Mutational analysis of a minibinder against Gigasporaceae protein 24926_t:CDS:1

The target is 24926_t:CDS:1, a protein from the fungal family Gigasporaceae. Its sequence, which may represent a single domain, is: MLQLSTLKRMLVTFLEEFKRARQSWNDLNDEGFTLANTLVNTKLQERITNNPSDCSPESNDFICLNDDHNILDDKVAILKESLQQIVEKMAKQLTKMKMQILQMEFLLEEACESMGEEFVYNNLLYLSCSLETFGKFIFNYQIGFLILNIL

The site is largely helical and includes hydrophobic, polar and charged side chains. The starting design is a 65-residue minibinder with the sequence: DDDDFVAIVNLDNDDSVDAIASFFLAEFKKSSGSSSSILYKLVYEYFIASLKLKKLQRVLKKVDR

The predicted pose of the binder on its target:
């Protein structure tokens, strides 16, 4: 009985830590998306400046000025660095999310060994996920990443 | 290529990422037999986040010359 209440408290703690990392990841994703859109638009403007044949020839006197090209290059470099930093922070939060899942899985495995699988199932039904099932999900996520890299 | 950049810019429209993730999770769900556990939901959310991060990483690759 005391071990069950401790187990539940630990699982809730890991879940709360997962939720905090998820929220931080979401906030970073919103910023990253904005930076990515700005970066792509700025890079497209840079390509137009570098290839004047895509520019309207009748339109303007400032097309393809050396200063405009250098300004766009500088802007692209700044945006790229900012996006790289966001991506690195997002990867750290993603790692935290994975670690909380693994900690909950490990804790449930120990509980099954200590208290018996049927007891854990009957008292923690809403949290249960077999280790075999979880291991299959992690393996299949790795395959999914490979397929998305091909696509 | 400029078409590749346009495809990456549509990151707000996660339909392709959501469709791929939903397909893989539906296949995993059939094999696992359990879709209601909290751990399954957390794994699903982790997987979706991983795919979205991958799309942002592709932007950095395509811009990097």
């Amino acid at each position: 009985m005391l071990q069950l209440s401790t187990l539940k408290r630990m699982l809730v703690t890991f879940l709360e830590e997962f939720k905090r990392a998820r929220q931080s990841w979401n906030d970073l994703n919103d910023e990253g998306f904005t930076l990515a859109n700005t970066l792509v638009n700025t890079k497209l403007q840079e390509r137009i400046t570098n290839n004047p044949s895509d520019c309207s020839p009748e339109s303007n006197d400032f097309i393809c000025l050396n200063d405009d090209h250098n300004i766009l290059d500088d802007k692209v470099a700044i945006l790229k660095e900012s996006l790289q930093q966001i991506v690195e922070k997002m990867a750290k939060q993603l790692t935290k999310m994975k670690m909380q899942i693994l900690q909950m899985e490990f804790l449930l495995e120990e509980a099954c060994e200590s208290m018996g699988e049927e007891f854990v199932y009957n008292n923690l039904l809403y949290l249960s996920c077999s280790l075999e099932t979880f291991g299959k999900f992690i393996f299949n996520y790795q395959i999914g990443f490979l397929i998305l890299n091909i696509l | 290529d400029d078409d590749d950049f346009v495809a990456i810019v549509n990151l707000d429209n996660d339909d392709s990422v959501d469709a791929i993730a939903s397909f893989f999770l539906a296949e995993f769900k059939k094999s696992s037999g359990s879709s209601s556990s909290i751990l399954y939901k957390l794994v699903y959310e982790y997987f979706i986040a991983s795919l979205k991060l991958k799309k942002l990483q592709r932007v950095l690759k395509k811009v990097d010359r």

All structures and binding outcomes described here are computed, and none has been measured. Each mutant is built on and compared with the current lead, the best design so far. Mutations are always in the binder, and three-letter residue names belong to the target unless assigned to the binder.

The first mutant changes isoleucine 38 to threonine and arginine 65 to glutamate. The isoleucine, in helix 3, rests against Tyr126 and Leu127, while the terminal arginine grazes Lys43. The pair is predicted to be harmless, but offers no gain and is not kept. Threonine retains the Leu127 contact and a backbone hydrogen bond with Tyr126, which probably needs no particular side chain.

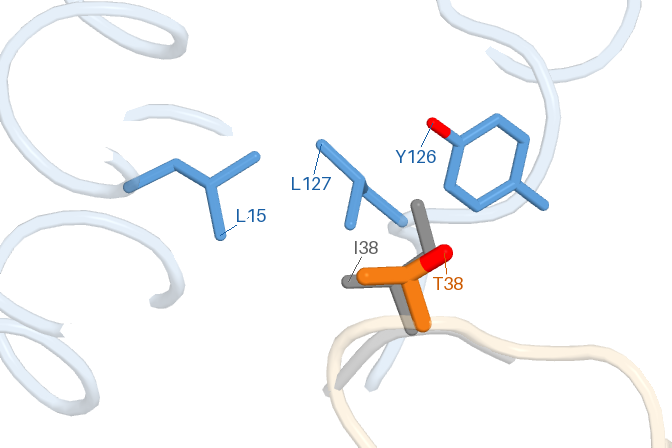
Isoleucine 38 (gray) to threonine (orange), with target Leu15, Tyr126 and Leu127 in blue. In every panel, a dashed line is a polar contact in that particular model; the description keeps to bonds found in a majority of the models.

Phenylalanine 5 to tyrosine is combined with phenylalanine 28 to glutamine. The original rings, in helices 1 and 2, contact Arg47 and Phe137 respectively. In silico, the mutant matches the current lead. Tyrosine settles against Val40 and Leu44, and glutamine finds no lasting partner, suggesting that the ring at position 28 is dispensable in this pose.

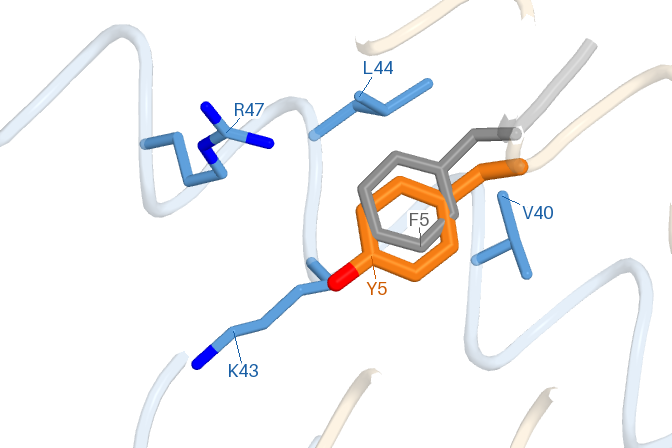
Phenylalanine 5 to tyrosine, with target Val40, Lys43, Leu44 and Arg47.

Next come leucine 11 to methionine and lysine 54 to glutamine. The leucine sits in a loop without a steady target contact, and the helix 3 lysine hydrogen bonds to Asn149. Affinity is expected to stay about the same. Neither new residue engages the target, so the lost hydrogen bond appears to contribute little.

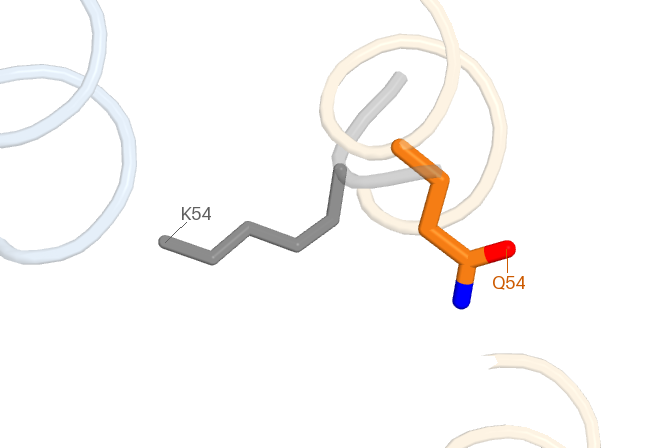
Lysine 54 to glutamine, with no target residue close enough to draw.

Aspartate 2 to leucine alters a helix 1 residue that forms a salt bridge with Arg47, and is accompanied by leucine 11 to histidine in the loop. This mutant underperforms in silico, and its placement on the target is uncertain. Loss of the charge pair is a plausible cause, although the histidine could also be responsible.

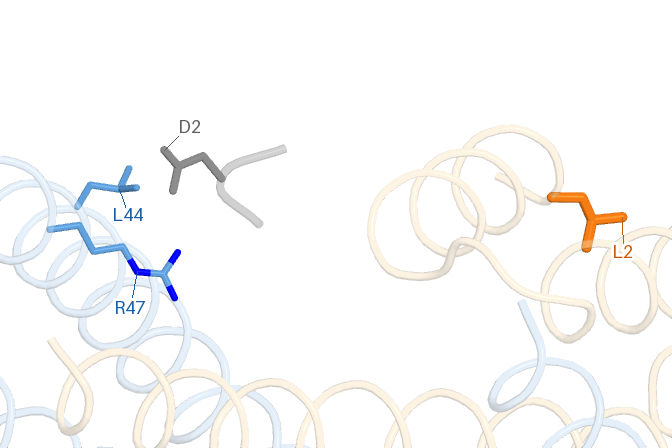
Aspartate 2 to leucine, overlaid on the earlier pose with target Leu44 and Arg47.

Two helix 3 positions change together, leucine 53 to arginine and leucine 60 to glutamate. The first leucine lies against Val87, Met90 and Ala91, and the second against Leu83, Gln84 and Val87. The combination is predicted to be very harmful. No reliable complex emerges, probably because placing charges on this mostly nonpolar surface strips them of water with little compensation.

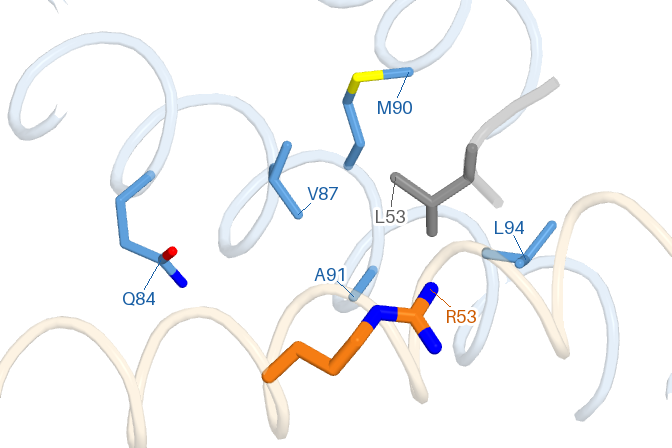
Leucine 53 to arginine, overlaid on the earlier pose with target Val87, Met90, Ala91 and Leu94.

Leucine 39 to phenylalanine is paired with leucine 60 to glutamine. Position 39, early in helix 3, touches Met104 and Cys129, while position 60 covers the patch around Leu83. These mutations are expected to reduce affinity sharply, and the binder cannot be placed with confidence. The ring may be too bulky, or even an uncharged polar group may be unsuitable at position 60.

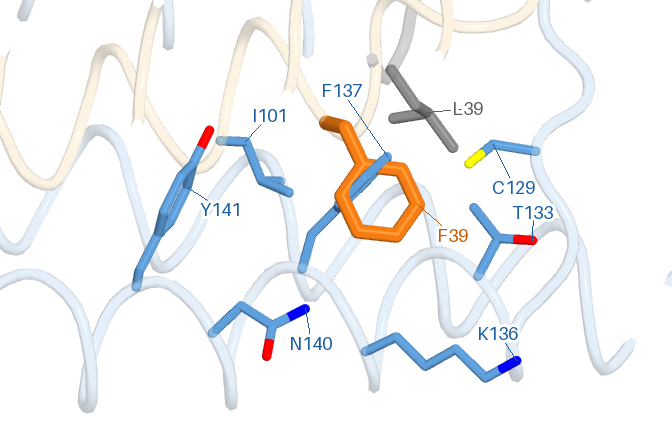
Leucine 39 to phenylalanine, overlaid on the earlier pose with target residues including Ile101, Cys129 and Phe137.

Another helix 3 mutant carries glutamate 45 to isoleucine and leucine 56 to tyrosine. The glutamate forms a salt bridge with Arg22, and the leucine meets Gly32, Phe33 and Met90. The mutant outperforms the starting design in silico and becomes the current lead. Isoleucine lies against Phe18 and Arg22. Tyrosine keeps the leucine's partners, adds Asn29, Ala36 and Leu83, and hydrogen bonds to the Asn29 side chain and the backbones of Asn29 and Phe33. A broad ring with a polar tip seems well suited to this pocket, but the two mutations' contributions cannot be separated.

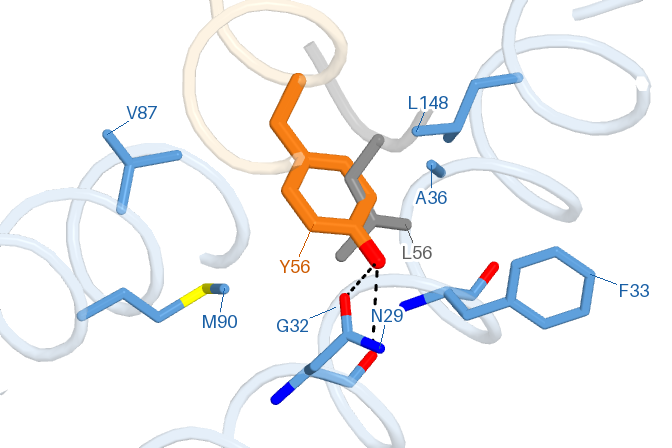
Leucine 56 to tyrosine, with target residues including Asn29, Gly32, Phe33, Ala36 and Met90.

Lysine 55 to glutamate and valine 63 to aspartate follow, late in helix 3. The lysine has no regular partner, whereas the valine touches Leu39 and Lys80 and hydrogen bonds to Lys43 through its backbone. The pair is predicted to be harmful. The binder shifts, and aspartate forms a salt bridge with Lys80 but loses Leu39 and Lys43. The new charge pair may not repay those losses, though the charge reversal at position 55 could also matter.

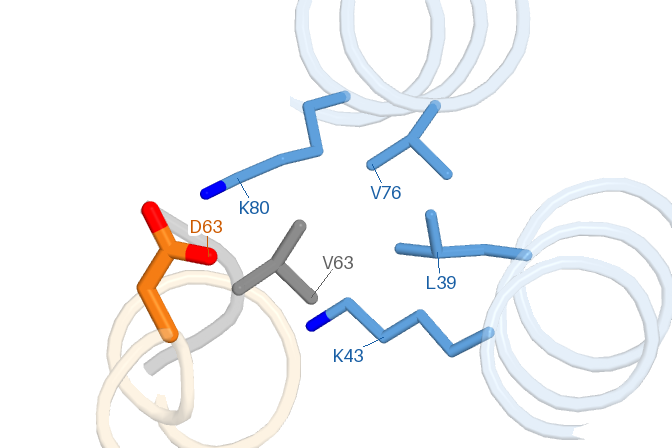
Valine 63 to aspartate, with target Leu39, Lys43, Val76 and Lys80.

Isoleucine 8 to phenylalanine enlarges a helix 1 residue that makes no persistent target contact. The effect is predicted to be neutral. The ring does not engage the target either, which likely explains the result.

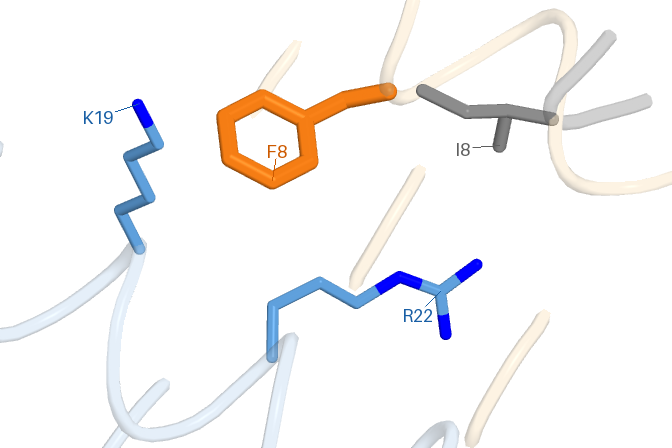
Isoleucine 8 to phenylalanine, with target Lys19 and Arg22.

Aromatic residues enter near both ends of helix 3 with isoleucine 38 to tyrosine and valine 63 to tryptophan. The isoleucine contacts Leu127, and the valine Leu39 and Lys80. Together the mutations are expected to reduce affinity. Tryptophan reaches Leu39, Val40 and Lys43, but the binder moves and tyrosine only brushes Leu124. One or both rings may disturb the seating of the helix.

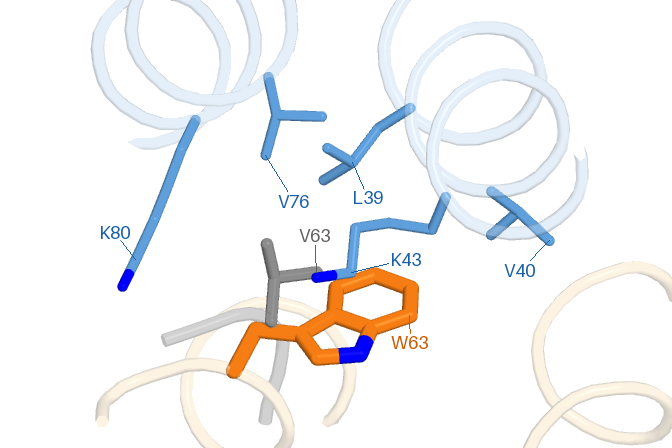
Valine 63 to tryptophan, with target Leu39, Val40, Lys43, Val76 and Lys80.

Leucine 11 to phenylalanine changes only the loop position, which lacks a stable partner. This mutant is level with the current lead in silico and is not retained. The ring does reach Phe33 and Ala36, so added contact alone does not ensure a predicted gain.

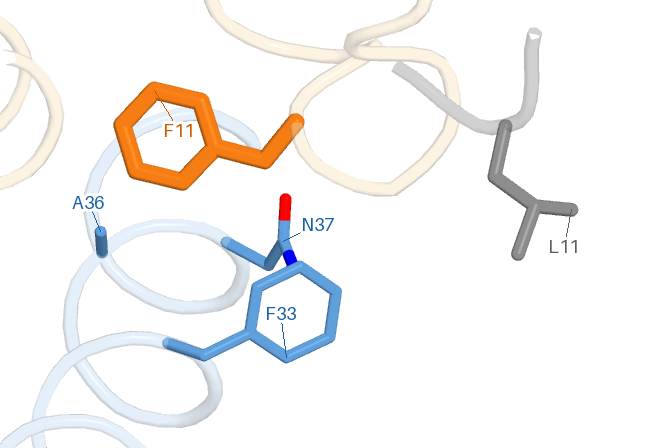
Leucine 11 to phenylalanine, with target Phe33, Ala36 and Asn37.

Serine 34 to tyrosine, in a loop, comes with lysine 62 to glutamine in helix 3. The original residues skim Ser128 and Arg47 respectively. Little change in affinity is expected. Tyrosine rests more fully on Ser128 and glutamine stays peripheral, while the pose shifts and binder Leu39 leaves target Met104. Small gains and losses may cancel.

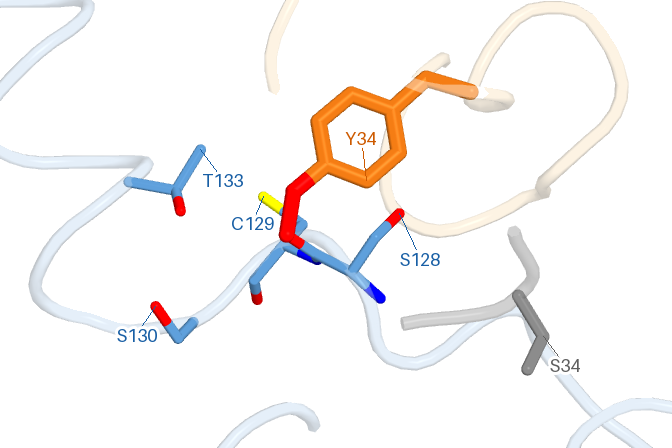
Serine 34 to tyrosine, with target Ser128, Cys129, Ser130 and Thr133.

The next mutant joins isoleucine 45 to valine with leucine 60 to asparagine. The isoleucine contacts Phe18 and Arg22, and the leucine now contacts Lys80, Leu83 and Gln84. It underperforms severely in silico and yields no dependable pose. Valine is a conservative replacement, so the short, polar asparagine is the likelier cause.

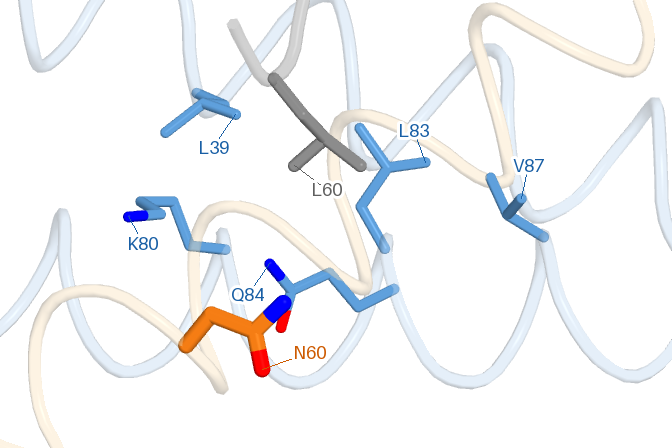
Leucine 60 to asparagine, overlaid on the earlier pose with target residues including Lys80, Leu83 and Gln84.

Leucine 51 to isoleucine moves the branch point of a helix 3 side chain lying against Phe145. The mutation is predicted to be harmless, without improving on the current lead. Isoleucine keeps that contact, presumably because its size and hydrophobicity are similar.

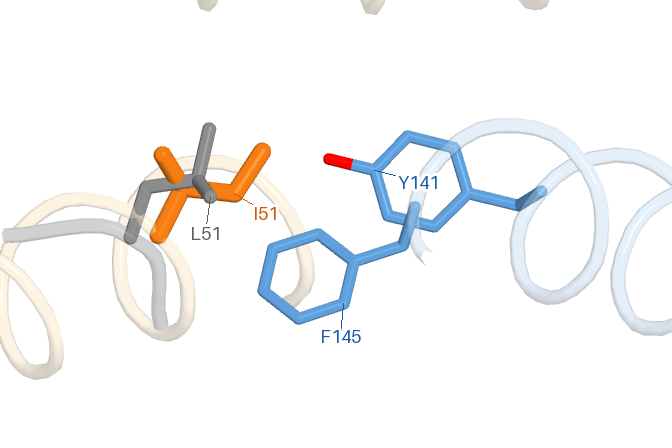
Leucine 51 to isoleucine, with target Tyr141 and Phe145.

Isoleucine 8 to tyrosine accompanies serine 50 to tryptophan. The isoleucine has no steady partner, and the serine touches Leu94 from the middle of helix 3. In silico, performance is essentially unchanged. Tryptophan keeps Leu94 and adds Phe145, while binder Ile38 loses target Leu127. There appears to be room for a large ring here, but no clear benefit.

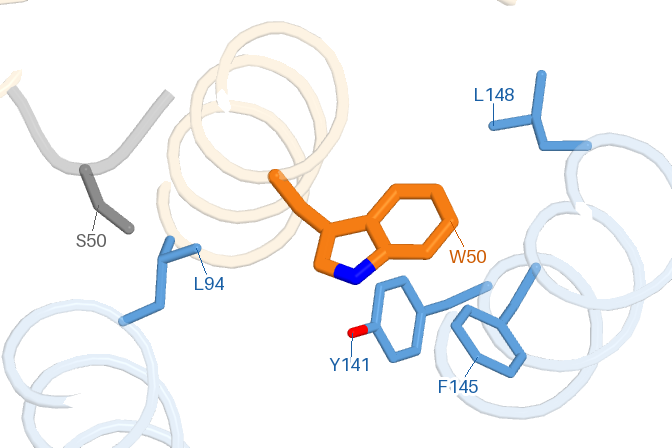
Serine 50 to tryptophan, with target Leu94, Tyr141, Phe145 and Leu148.

Alanine 7 to glycine removes a helix 1 methyl group that has no sustained contact with the target. Expected affinity is about the same. Glycine likewise makes no such contact, and its tendency to loosen helices seems to matter little here.

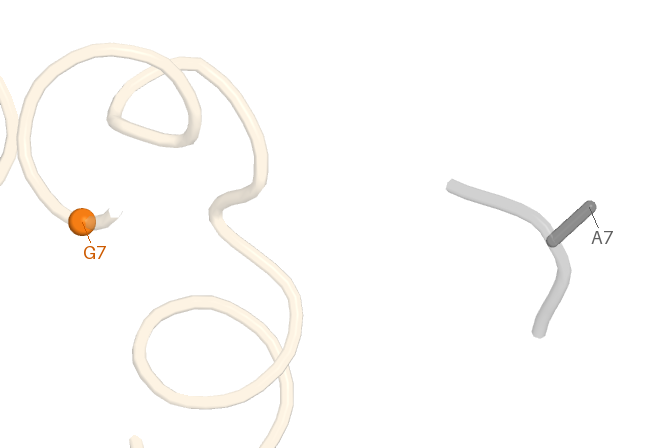
Alanine 7 to glycine, with no target residue near enough to show.

Leucine 11 to histidine is combined with leucine 60 to histidine, replacing the unengaged loop residue and the side chain that meets Lys80, Leu83 and Gln84. The mutations are expected to reduce affinity greatly, and no trustworthy arrangement is found. Histidine at position 11 may contribute, but every mutant with a polar residue at position 60 fares very poorly, which points to a need for nonpolar packing there.

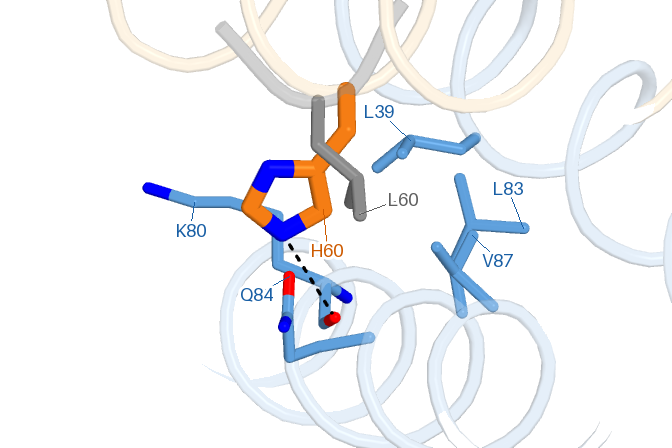
Leucine 60 to histidine, with target Leu39, Lys80, Leu83, Gln84 and Val87.

Serine 35 to valine and leucine 42 to tyrosine both fall early in helix 3. The serine has no consistent partner, while the leucine sits among Leu15, Phe18, Ile101 and Met104. The pair is predicted to be helpful, and this mutant becomes the current lead. Valine contacts Leu108, Cys112, Glu117, Val120 and Tyr121, and tyrosine keeps Leu15, Phe18 and Ile101. The gain may come from valine covering a largely hydrophobic patch, from the fit of the ring, or from both.

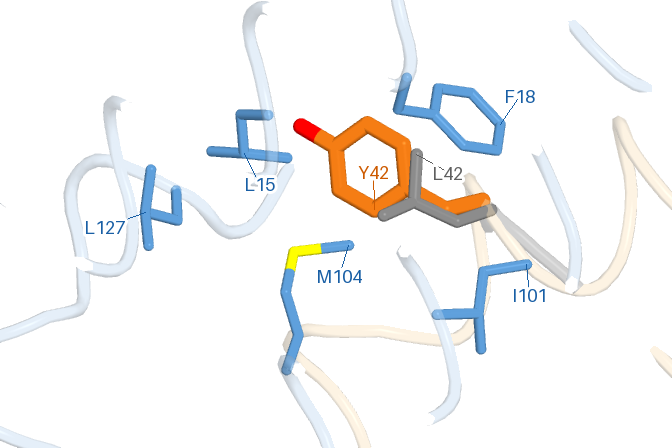
Leucine 42 to tyrosine, with target Leu15, Phe18, Ile101, Met104 and Leu127.

Lysine 41 to alanine shortens a helix 3 side chain that lies against Phe134 and Phe137. The mutation is expected to enhance affinity and is carried forward. Alanine has no steady target contact, but the binder repositions. In helix 2, binder Asp18 trades its hydrogen bond with Gln142 for a salt bridge with Arg22 and a hydrogen bond with Asn26. The benefit may be indirect, with removal of a long, charged side chain from an aromatic surface allowing a better overall fit.

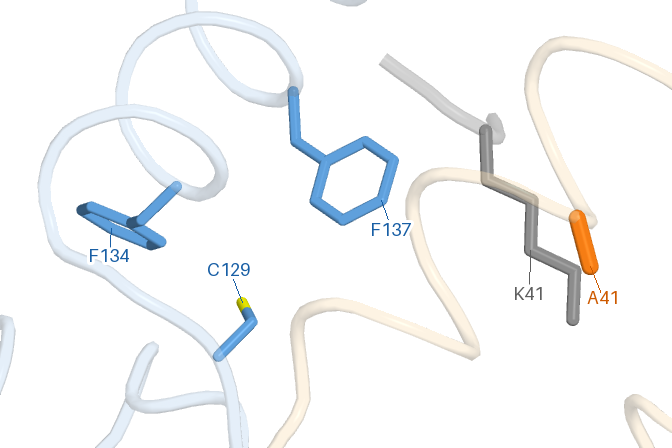
Lysine 41 to alanine, with target Cys129, Phe134 and Phe137.

This last mutant is the best design overall, far outperforming the start in silico with a confidently predicted interface. It carries serine 35 to valine, lysine 41 to alanine, leucine 42 to tyrosine, glutamate 45 to isoleucine and leucine 56 to tyrosine. Its sequence is: DDDDFVAIVNLDNDDSVDAIASFFLAEFKKSSGSVSSILYAYVYIYFIASLKLKKYQRVLKKVDR

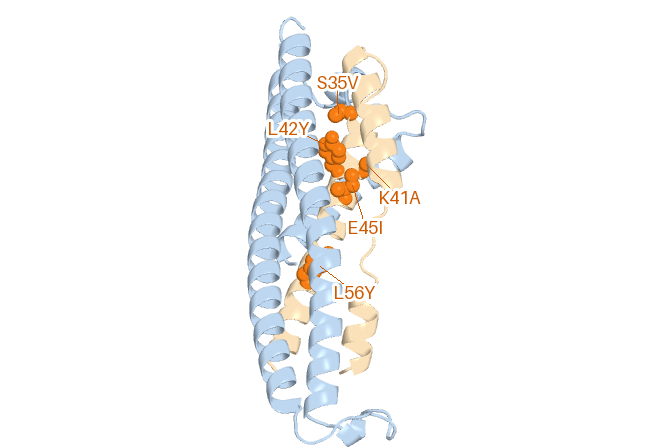
The final complex, with the target pale blue, the binder pale orange and side chains that differ from the start as orange spheres.

The predictions favor a binder that lays the hydrophobic face of a long helix along this target. Early in that helix, binder Val35 and Tyr42 meet target Leu15 in the final pose, and binder Ile45 covers target Phe18 and Arg22. Binder Val43, Tyr46 and Phe47, never varied, supply further nonpolar contact. Farther along, binder Leu53 and Leu60 provide aliphatic packing on the target helix running through Leu83, Val87 and Ala91, while binder Tyr56 combines ring packing with hydrogen bonds to target Asn29 and Phe33. A small residue is favored at binder position 41, the only gain traced to a single mutation.

The main thing the predictions disfavor is a polar or charged residue at binder position 60, although each was tested alongside another mutation. Paired mutants also caution against charge at binder positions 53 and 63, large rings at 38, 39 and 63, histidine at 11, glutamate at 55, and loss of the aspartate at 2. The replacements tried at binder positions 7, 8, 50, 51 and 54 are tolerated but bring no predicted advantage.